# Fitting a nanobody to a CdiI immunity protein domain

A mostly helical surface that mixes alanines, leucine and aromatic rings with glutamates and arginines poses a chemical problem: a binder must cover the nonpolar groups without stranding the charges away from water. Here that surface belongs to a CdiI immunity protein domain-containing protein from Paracoccaceae, and the sequence may be just one domain of it. All structures and binding effects below are computed, not measured.

Target: MNFGDWRNSILCYLSADSFEPEVLKARLHASPGWREEFRLAFEAALAANNFNIVEWQRDLNFQFGSDRELRAWLEKVFKFLFASGGTPTAPGQ

Starting nanobody: EVQLVESGGGLVQPGGSLRLSCAASGVTGEIKGMGWFRQAPGKGREFVATHLLAGNDDRTNYADSVKGRFTISRDNAGNSVYLQMNSLRAEDTAVYYCLFLVLISPSSGTFYSYWGQGTQVTVSS

This is the structural model for those sequences.
């Protein structure tokens, strides 16, 4: 299993250049072991509450108004992937 | 150098019990998650149990196939994870791997997954 799989997957499937949230969800569903490892990492990151907006904006190629907006967007992604949340929209429309 | 030491596997009859242990040393980041996964021959690695470390608000999660029979736990320092396996069945036969999830970069939310070498659990009459 690759280091940073949850973050890499967010960057790969949910960047400005390739915004495909349903594809990511389907791939996680197809691999239950990976899905649960991914969920654990994502939950841990959300609990740590230490996101750096500069790094994330650069890597996703989106703009966020604040660290709080980045976190809120990531929480929507989590709810979409693992709960009953709706499909997330690209940040800043 | 991170080292994971797994123990407790073995051969047991159906209905029996085993307790798996896994201890981490040499970790330089914060351990934020732990778990047990297993792999039977010819199958993909499957989730068994996970334990999120959130101070006093730890959360556990179990595969449906082991709920009520298996219990994940940890030591207070968060450097060791355990799996108490009761009422063992033939389908529990697998190599069991411990997982430690370590926060490497708080600013990026970057984690590194450390996996044990695996310990064989065989449930057979």
């Amino acid at each position: 299993m690759n280091f940073g799989d949850w973050r890499n997957s967010i960057l790969c499937y949910l960047s400005a250049d390739s915004f495909e949230p349903e594809v990511l969800k389907a791939r996680l569903h197809a691999s239950p072991g990976w899905r649960e490892e991914f969920r654990l990492a994502f939950e841990a990151a959300l609990a740590a509450n230490n996101f750096n907006i500069v790094e994330w904006q650069r890597d996703l190629n989106f703009q966020f108004g604040s660290d709080r907006e980045l976190r809120a967007w990531l929480e929507k992604v989590f709810k979409f992937l693992f709960a009953s949340g709706g499909t997330p929209t690209a940040p800043g429309q | 150098e991170v080292q994971l030491v797994e123990s407790g596997g073995g051969l047991v009859q159906p209905g029996g019990s085993l307790r798996l242990s896994c201890a981490a040393s040499g970790v330089t980041g914060e351990i934020k998650g732990m778990g047990w996964f297993r792999q039977a021959p010819g199958k993909g690695r499957e989730f068994v149990a996970t334990h999120l470390l959130a101070g006093n608000d730890d959360r556990t999660n179990y595969a449906d196939s082991v709920k009520g029979r298996f219990t994940i736990s940890r030591d207070n320092a968060g450097n060791s994870v355990y799996l108490q396996m009761n009422s063992l069945r033939a389908e529990d036969t697998a190599v069991y791997y411990c997982l430690f999830l370590v926060l490497i970069s708080p600013s990026s939310g970057t984690f590194y997954s450390y996996w044990g070498q695996g310990t064989q659990v065989t449930v057979s009459s």

Residues are numbered sequentially along each chain, not by an antibody scheme. In the starting model, the nanobody's framework and its CDR2 and CDR3 loops lie against the target helix bearing Glu36, Glu37, Leu40 and Ala44, while CDR3 also reaches the target's Trp6, Arg7 and Asn52. Each round makes one replacement in the nanobody and compares it with the parent sequence, the best design so far.

## Round 1: I104T

Q: What is the expected affinity change for the I104T variant?

A: None to speak of. Ile104 in CDR3 only grazes the target's Phe3, and the smaller, polar threonine holds no lasting contact. Elsewhere, the binder's Phe111 gains packing on target Trp6, while its Pro106 leaves target Asn50. Isoleucine apparently contributes little here.

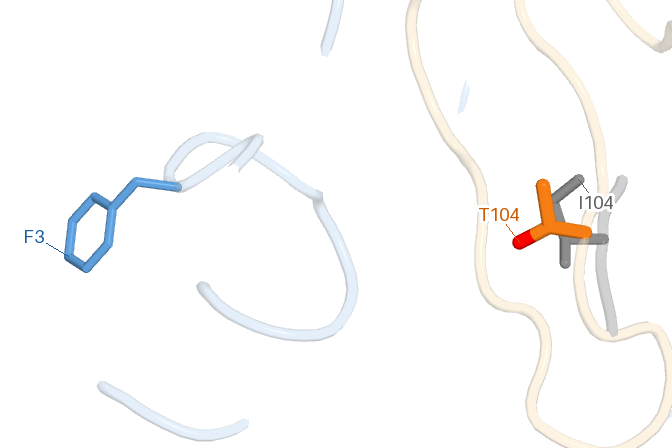
I104T beside target Phe3, with the old side chain gray, the new one orange and target residues blue. Throughout, dashed lines are the polar contacts of just the one model drawn; the text counts only contacts that most of the models share.

## Round 2: L103W

Q: Is L103W predicted to be deleterious to binding?

A: No, it is neutral. Leu103 in CDR3 has no persistent contact, whereas tryptophan lies across the target's Ala44, Ala45 and Ala48. Alanines leave room for a broad ring, but the binder loses Pro106's packing on target Asn50 and Gly109's backbone hydrogen bond to target Trp6. Gains and losses may cancel.

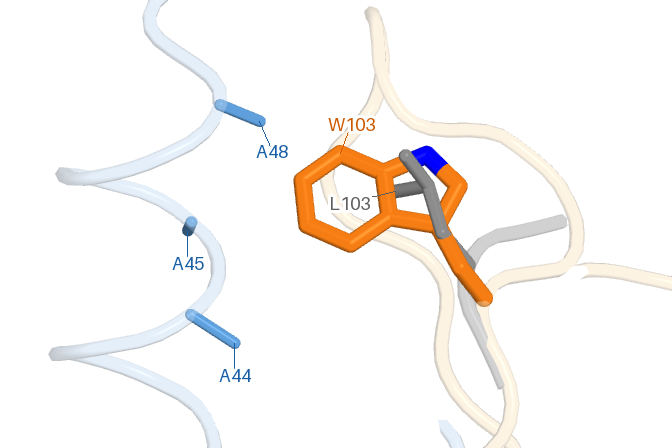
L103W with target Ala44, Ala45 and Ala48.

## Round 3: L103S

Q: Suppose someone swaps in L103S. Would that be a predicted upgrade for binding?

A: No, more of a wash. Serine, like leucine, makes no regular contact, and the shifts at binder Phe111 and Pro106 from round 1 recur. With large and small side chains performing alike, position 103 looks permissive.

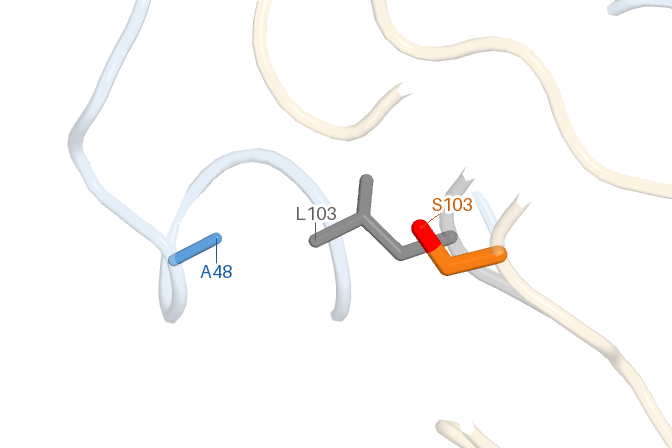
L103S with target Ala48.

## Round 4: R59Y

Q: In modelled binding, is R59Y an improvement or a regression over the parent sequence?

A: Neither; it performs on par. Arg59 in CDR2 merely brushes the target's Glu43, so little attraction is probably lost with its charge. Tyrosine finds no stable partner. The binder's Thr50 gains packing and a hydrogen bond with target Glu36, without evident benefit.

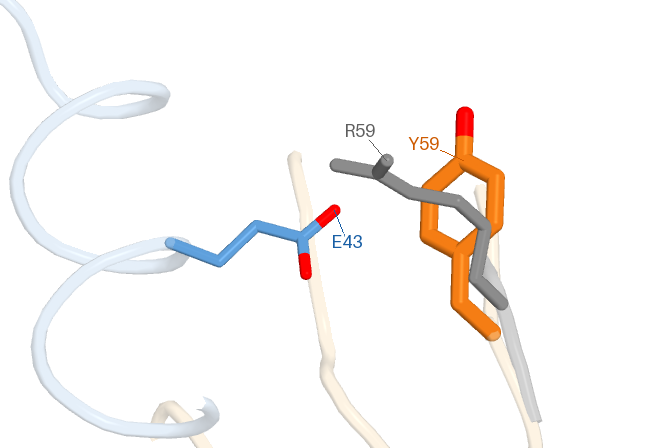
R59Y with target Glu43.

## Round 5: L99R

Q: How is affinity expected to change with L99R?

A: It falls sharply. Leu99 in CDR3 lightly touches the target's Glu37 and Leu40. Arginine might seem a natural partner for the glutamate, but the variant cannot be placed on the target with confidence, so its contacts are unknown. A long, charged side chain may disrupt the nonpolar packing around Leu40.

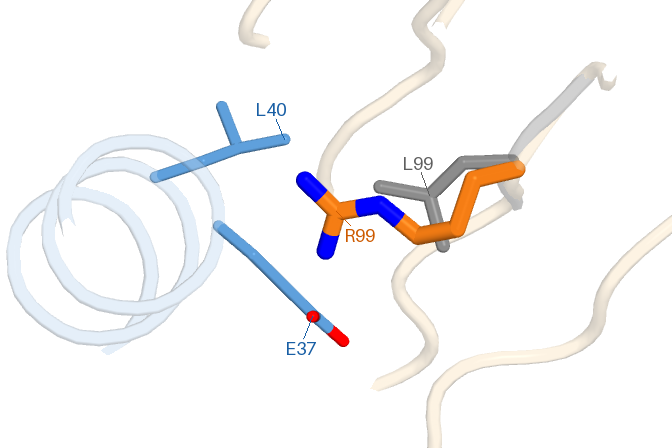
L99R laid onto the parent sequence's pose, with target Glu37 and Leu40.

## Round 6: G33S

Q: Does the prediction make G33S deleterious to binding?

A: Yes, severely. The binder's Gly33, in CDR1, makes only glancing contact with the target's Leu40, and the serine variant yields no trustworthy bound arrangement. The contacts leave the cause open. There may be no room for a side chain, or the loop may need a backbone shape that favors glycine.

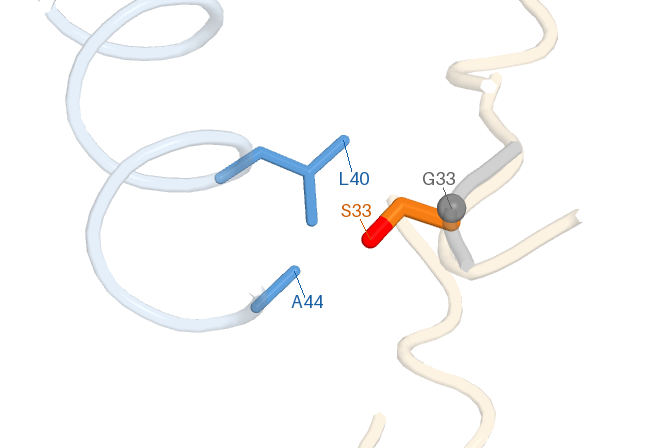
G33S with target Leu40 and Ala44.

## Round 7: S108R

Q: Would swapping in S108R be an upgrade for computed binding?

A: Yes, an upgrade. Ser108 in CDR3 makes backbone hydrogen bonds to the target's Arg7 and Trp56. Arginine packs against Arg7 and forms a salt bridge with target Glu55, although it sits near the like charges of Arg7 and Arg58.

Its neighbors engage too: binder Ser107 gains a hydrogen bond to Glu55 and a backbone one to Trp56, and binder Thr110 packs on Arg7. The charge pairing and added contacts plausibly outweigh the repulsion. S108R is carried forward into the parent sequence.

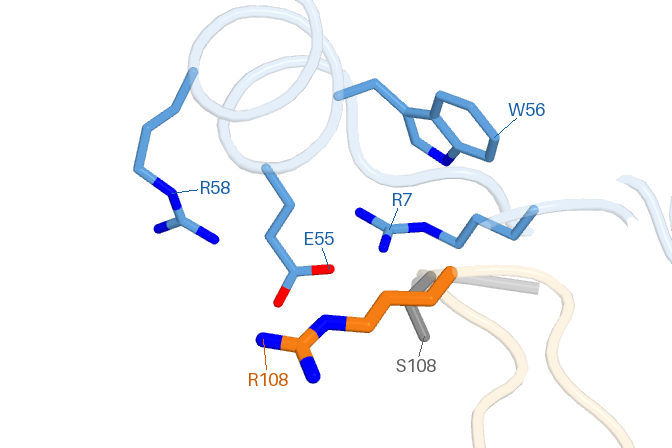
S108R with target Arg7, Glu55, Trp56 and Arg58.

## Round 8: G109L

Q: Is G109L a predicted improvement or regression in binding, relative to the parent sequence?

A: An improvement. Gly109 in CDR3 offers a backbone hydrogen bond to the target's Trp6; leucine trades it for packing on Trp6 and Phe51. The binder also loses Pro106's contact with target Asn50 and Ser107's hydrogen bonds with target Asn52 and Glu55.

Burying a hydrocarbon side chain against aromatic rings seems worth more than those bonds, which water can replace. G109L joins S108R in the parent sequence.

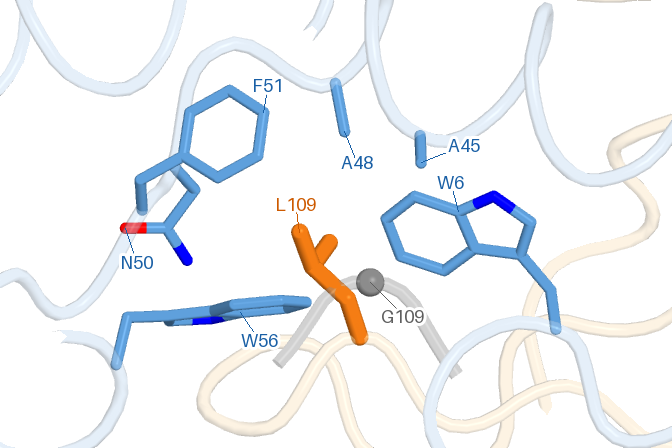
G109L with target Trp6, Ala45, Ala48, Asn50, Phe51 and Trp56.

## Round 9: D57S

Q: What affinity change is expected from D57S?

A: Essentially none. Neither aspartate nor serine at this CDR2 position stays in touch with the target, so the charge probably matters little. Binder Ser107 regains its backbone bond with target Asn52, and binder Leu109 adds packing on target Trp56, to no net effect.

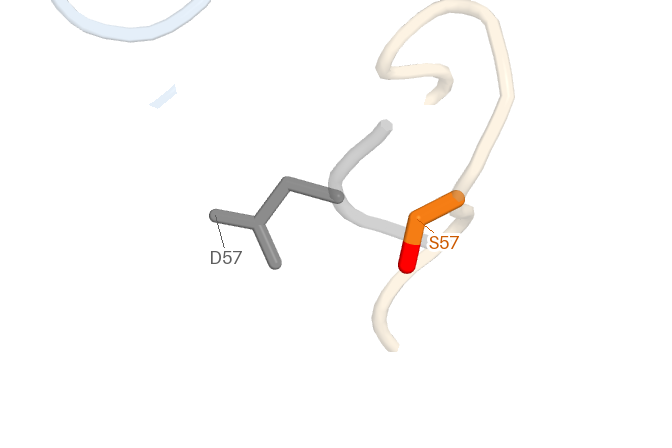
D57S, with no target residue near enough to draw.

## Round 10: D58G

Q: Is D58G expected to harm binding of the target?

A: No, it is neutral. Asp58 in CDR2 has no sustained contact, nor does glycine. Removing the charge and loosening the backbone appear tolerable away from the interface.

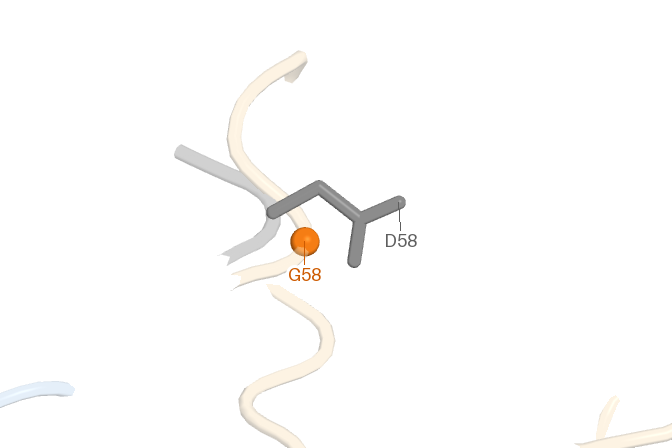
D58G, with no target residue within drawing range.

## Round 11: L52Q

Q: Suppose L52Q is swapped in. Does modelled binding get an upgrade?

A: No, it is about even. Leu52 in CDR2 packs on the target's Leu40, Glu43 and Ala44. Glutamine lets go of Ala44, keeps the others and hydrogen bonds to the Leu40 backbone.

The binder's Lys32 now covers Ala44, its Arg45 forms a backbone bond with target Gly33, and its Thr50 bonds to target Glu36. Binder Phe37 leaves target Glu37, and binder Arg108 is no longer close to target Arg58. This reshuffling may compensate for the lost leucine.

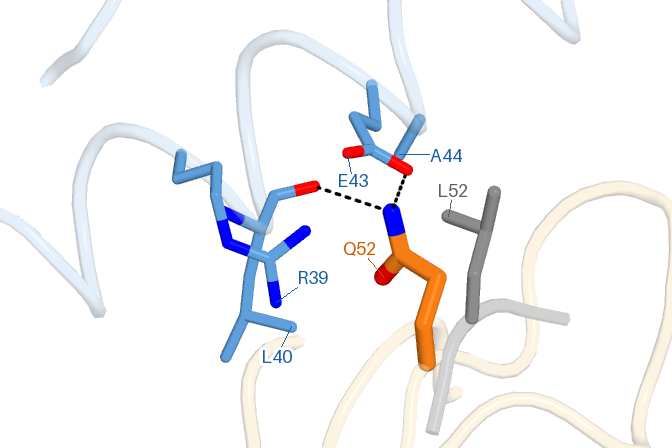
L52Q with target Arg39, Leu40, Glu43 and Ala44.

## Round 12: S105N

Q: For predicted binding, is S105N an improvement or a regression?

A: Neither; it matches the parent sequence. One small polar residue replaces another in CDR3, and neither settles against the target, which likely explains the tie. Binder Leu109 again picks up target Trp56 without benefit.

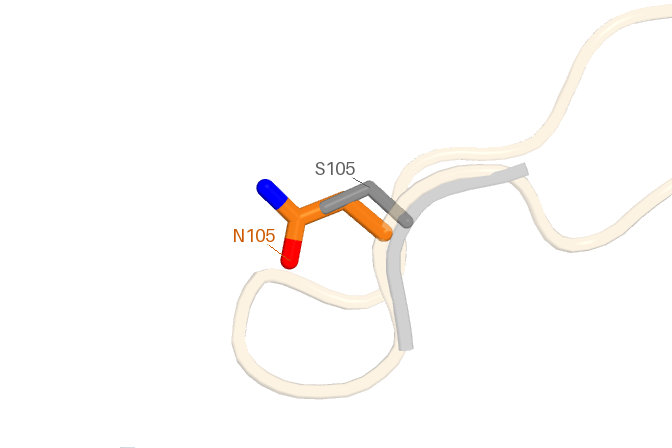
S105N, with no target residue close enough to show.

## Round 13: S113N

Q: What is the expected effect of S113N on affinity?

A: Nothing appreciable. Ser113 in CDR3 hydrogen bonds to the target's Glu37, and asparagine preserves that bond, while binder Leu109 adds packing on target Trp56. Either hydroxyl or amide seems an adequate donor for the carboxylate.

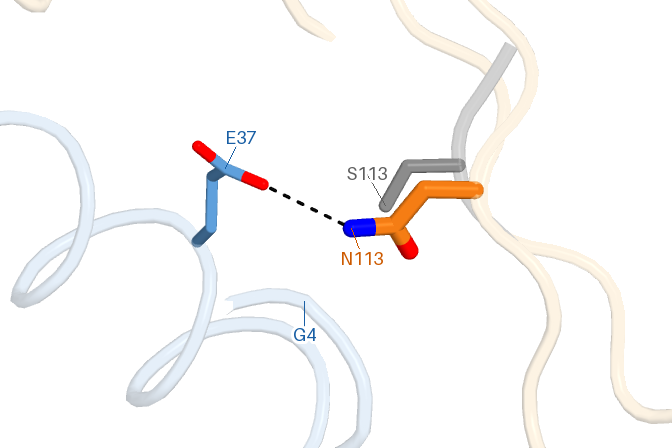
S113N with target Gly4 and Glu37.

## Round 14: F111Y

Q: Is F111Y deleterious to computed binding?

A: No, it is neutral. Phe111 in CDR3 rests on the target's Ala44 and Ala45. Tyrosine keeps that packing, reaches target Trp6 and hydrogen bonds to the Ala45 backbone, while binder Arg108 is no longer near target Arg58. The new bond may only repay the cost of taking the hydroxyl out of water.

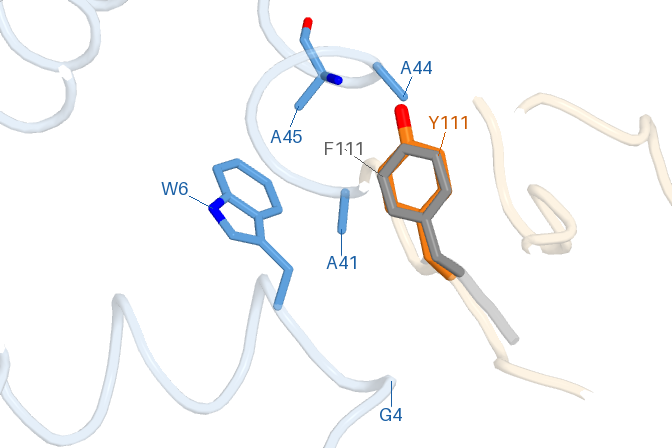
F111Y with target Gly4, Trp6, Ala41, Ala44 and Ala45.

## Round 15: S107W

Q: If someone swaps in S107W, is an upgrade in binding predicted?

A: No, more of a wash. In the parent sequence, Ser107 in CDR3 only skims the target's Asn50, Asn52 and Glu55. Tryptophan packs on Asn52 and Glu55, but covering such polar residues probably yields little hydrophobic reward.

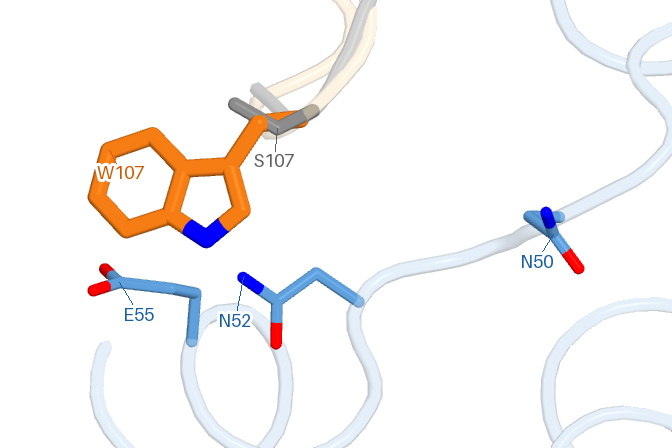
S107W with target Asn50, Asn52 and Glu55.

## Round 16: S107H

Q: In modelled binding, does S107H improve on the parent sequence or regress?

A: Neither; it is on par. Histidine exchanges serine's faint contacts for a backbone-to-backbone hydrogen bond with the target's Asn52. That bond needs no particular side chain, and the tie among serine, tryptophan and histidine suggests a tolerant position.

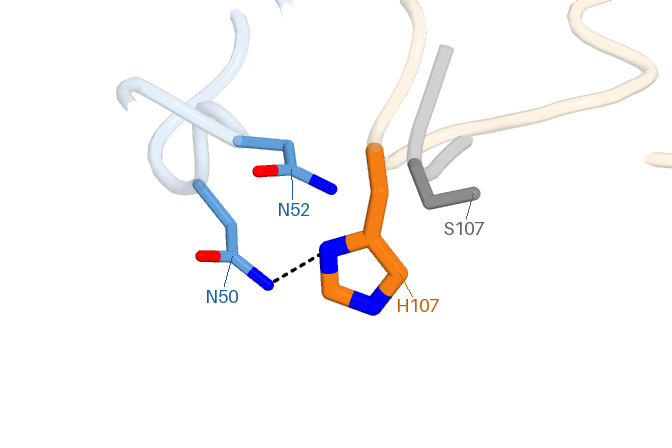
S107H with target Asn50 and Asn52.

## Round 17: L52I

Q: What is the expected affinity change for the L52I variant?

A: A decrease. Isoleucine retains this CDR2 position's packing on the target's Leu40 and Glu43 but misses Ala44. It is as nonpolar as leucine, so its branching nearer the backbone is the likelier cause. Glutamine also misses Ala44, but comes with compensating contacts that isoleucine lacks.

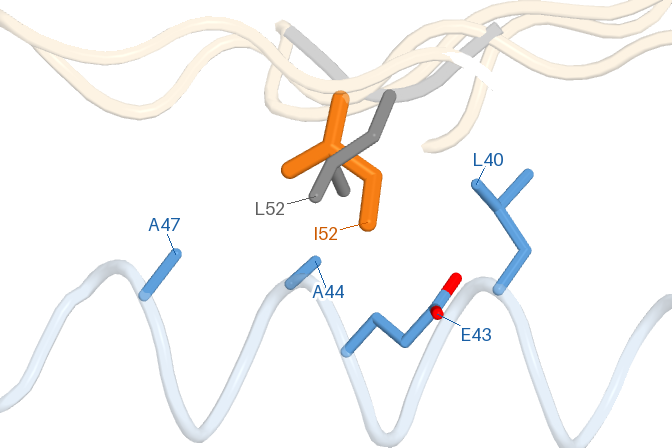
L52I with target Leu40, Glu43, Ala44 and Ala47.

## Round 18: L99R

Q: With S108R and G109L present, is L99R predicted to be deleterious to binding?

A: Yes, strongly so. Leu99 still sits lightly against the target's Glu37 and Leu40, and arginine again leaves no reliable bound model to inspect. The gains farther along CDR3 do not rescue it, suggesting that this position cannot accommodate arginine's bulk or charge.

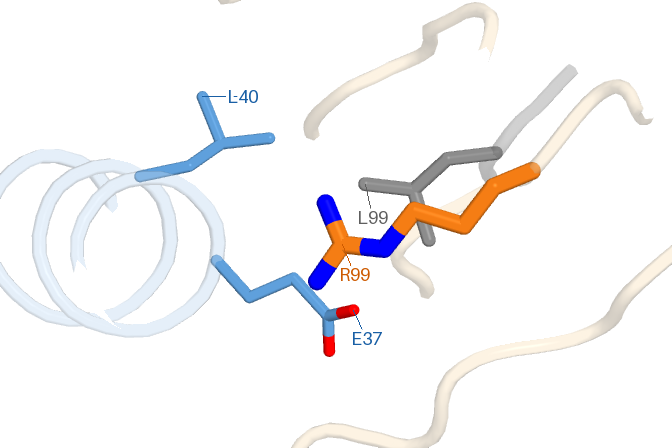
L99R with target Glu37 and Leu40.

## The resulting design

The best design carries S108R and G109L. Its predicted binding is far better than that of the starting nanobody, and its modelled interface is moderately confident.

Final nanobody: EVQLVESGGGLVQPGGSLRLSCAASGVTGEIKGMGWFRQAPGKGREFVATHLLAGNDDRTNYADSVKGRFTISRDNAGNSVYLQMNSLRAEDTAVYYCLFLVLISPSRLTFYSYWGQGTQVTVSS

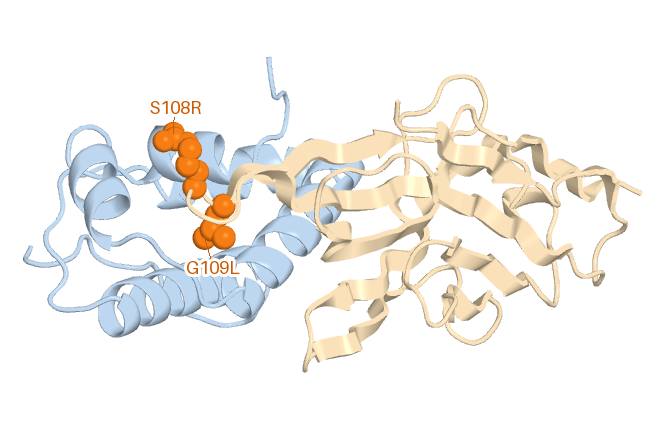
The whole final complex, with the target pale blue, the binder pale orange and the side chains that differ from the start as orange spheres.

## What this target wants from a binder

The predictions favor well-fitted, largely nonpolar cover for the target's helix. Binder Thr50, Leu52 and Leu101 surround target Leu40, and an aromatic ring at 111, phenylalanine or tyrosine, covers Ala44 and Ala45. Framework Phe37 and Phe47 lie on target Glu36, and a hydrogen bond donor at 113, serine or asparagine, meets Glu37. At 52, glutamine is tolerated alongside compensating contacts.

The predicted gains come from neighboring CDR3 positions: arginine at 108, long and positive enough to pair with target Glu55, and hydrophobic leucine at 109 against target Trp6 and Phe51. The replacements tried at binder positions 57 to 59, 103 to 105 and 107 make little difference, even when they add contacts.

The predictions argue against isoleucine at 52 and, far more strongly, arginine at 99 and serine at 33. They favor keeping the binder's Leu99 and Gly33, however slight their contacts with the target appear.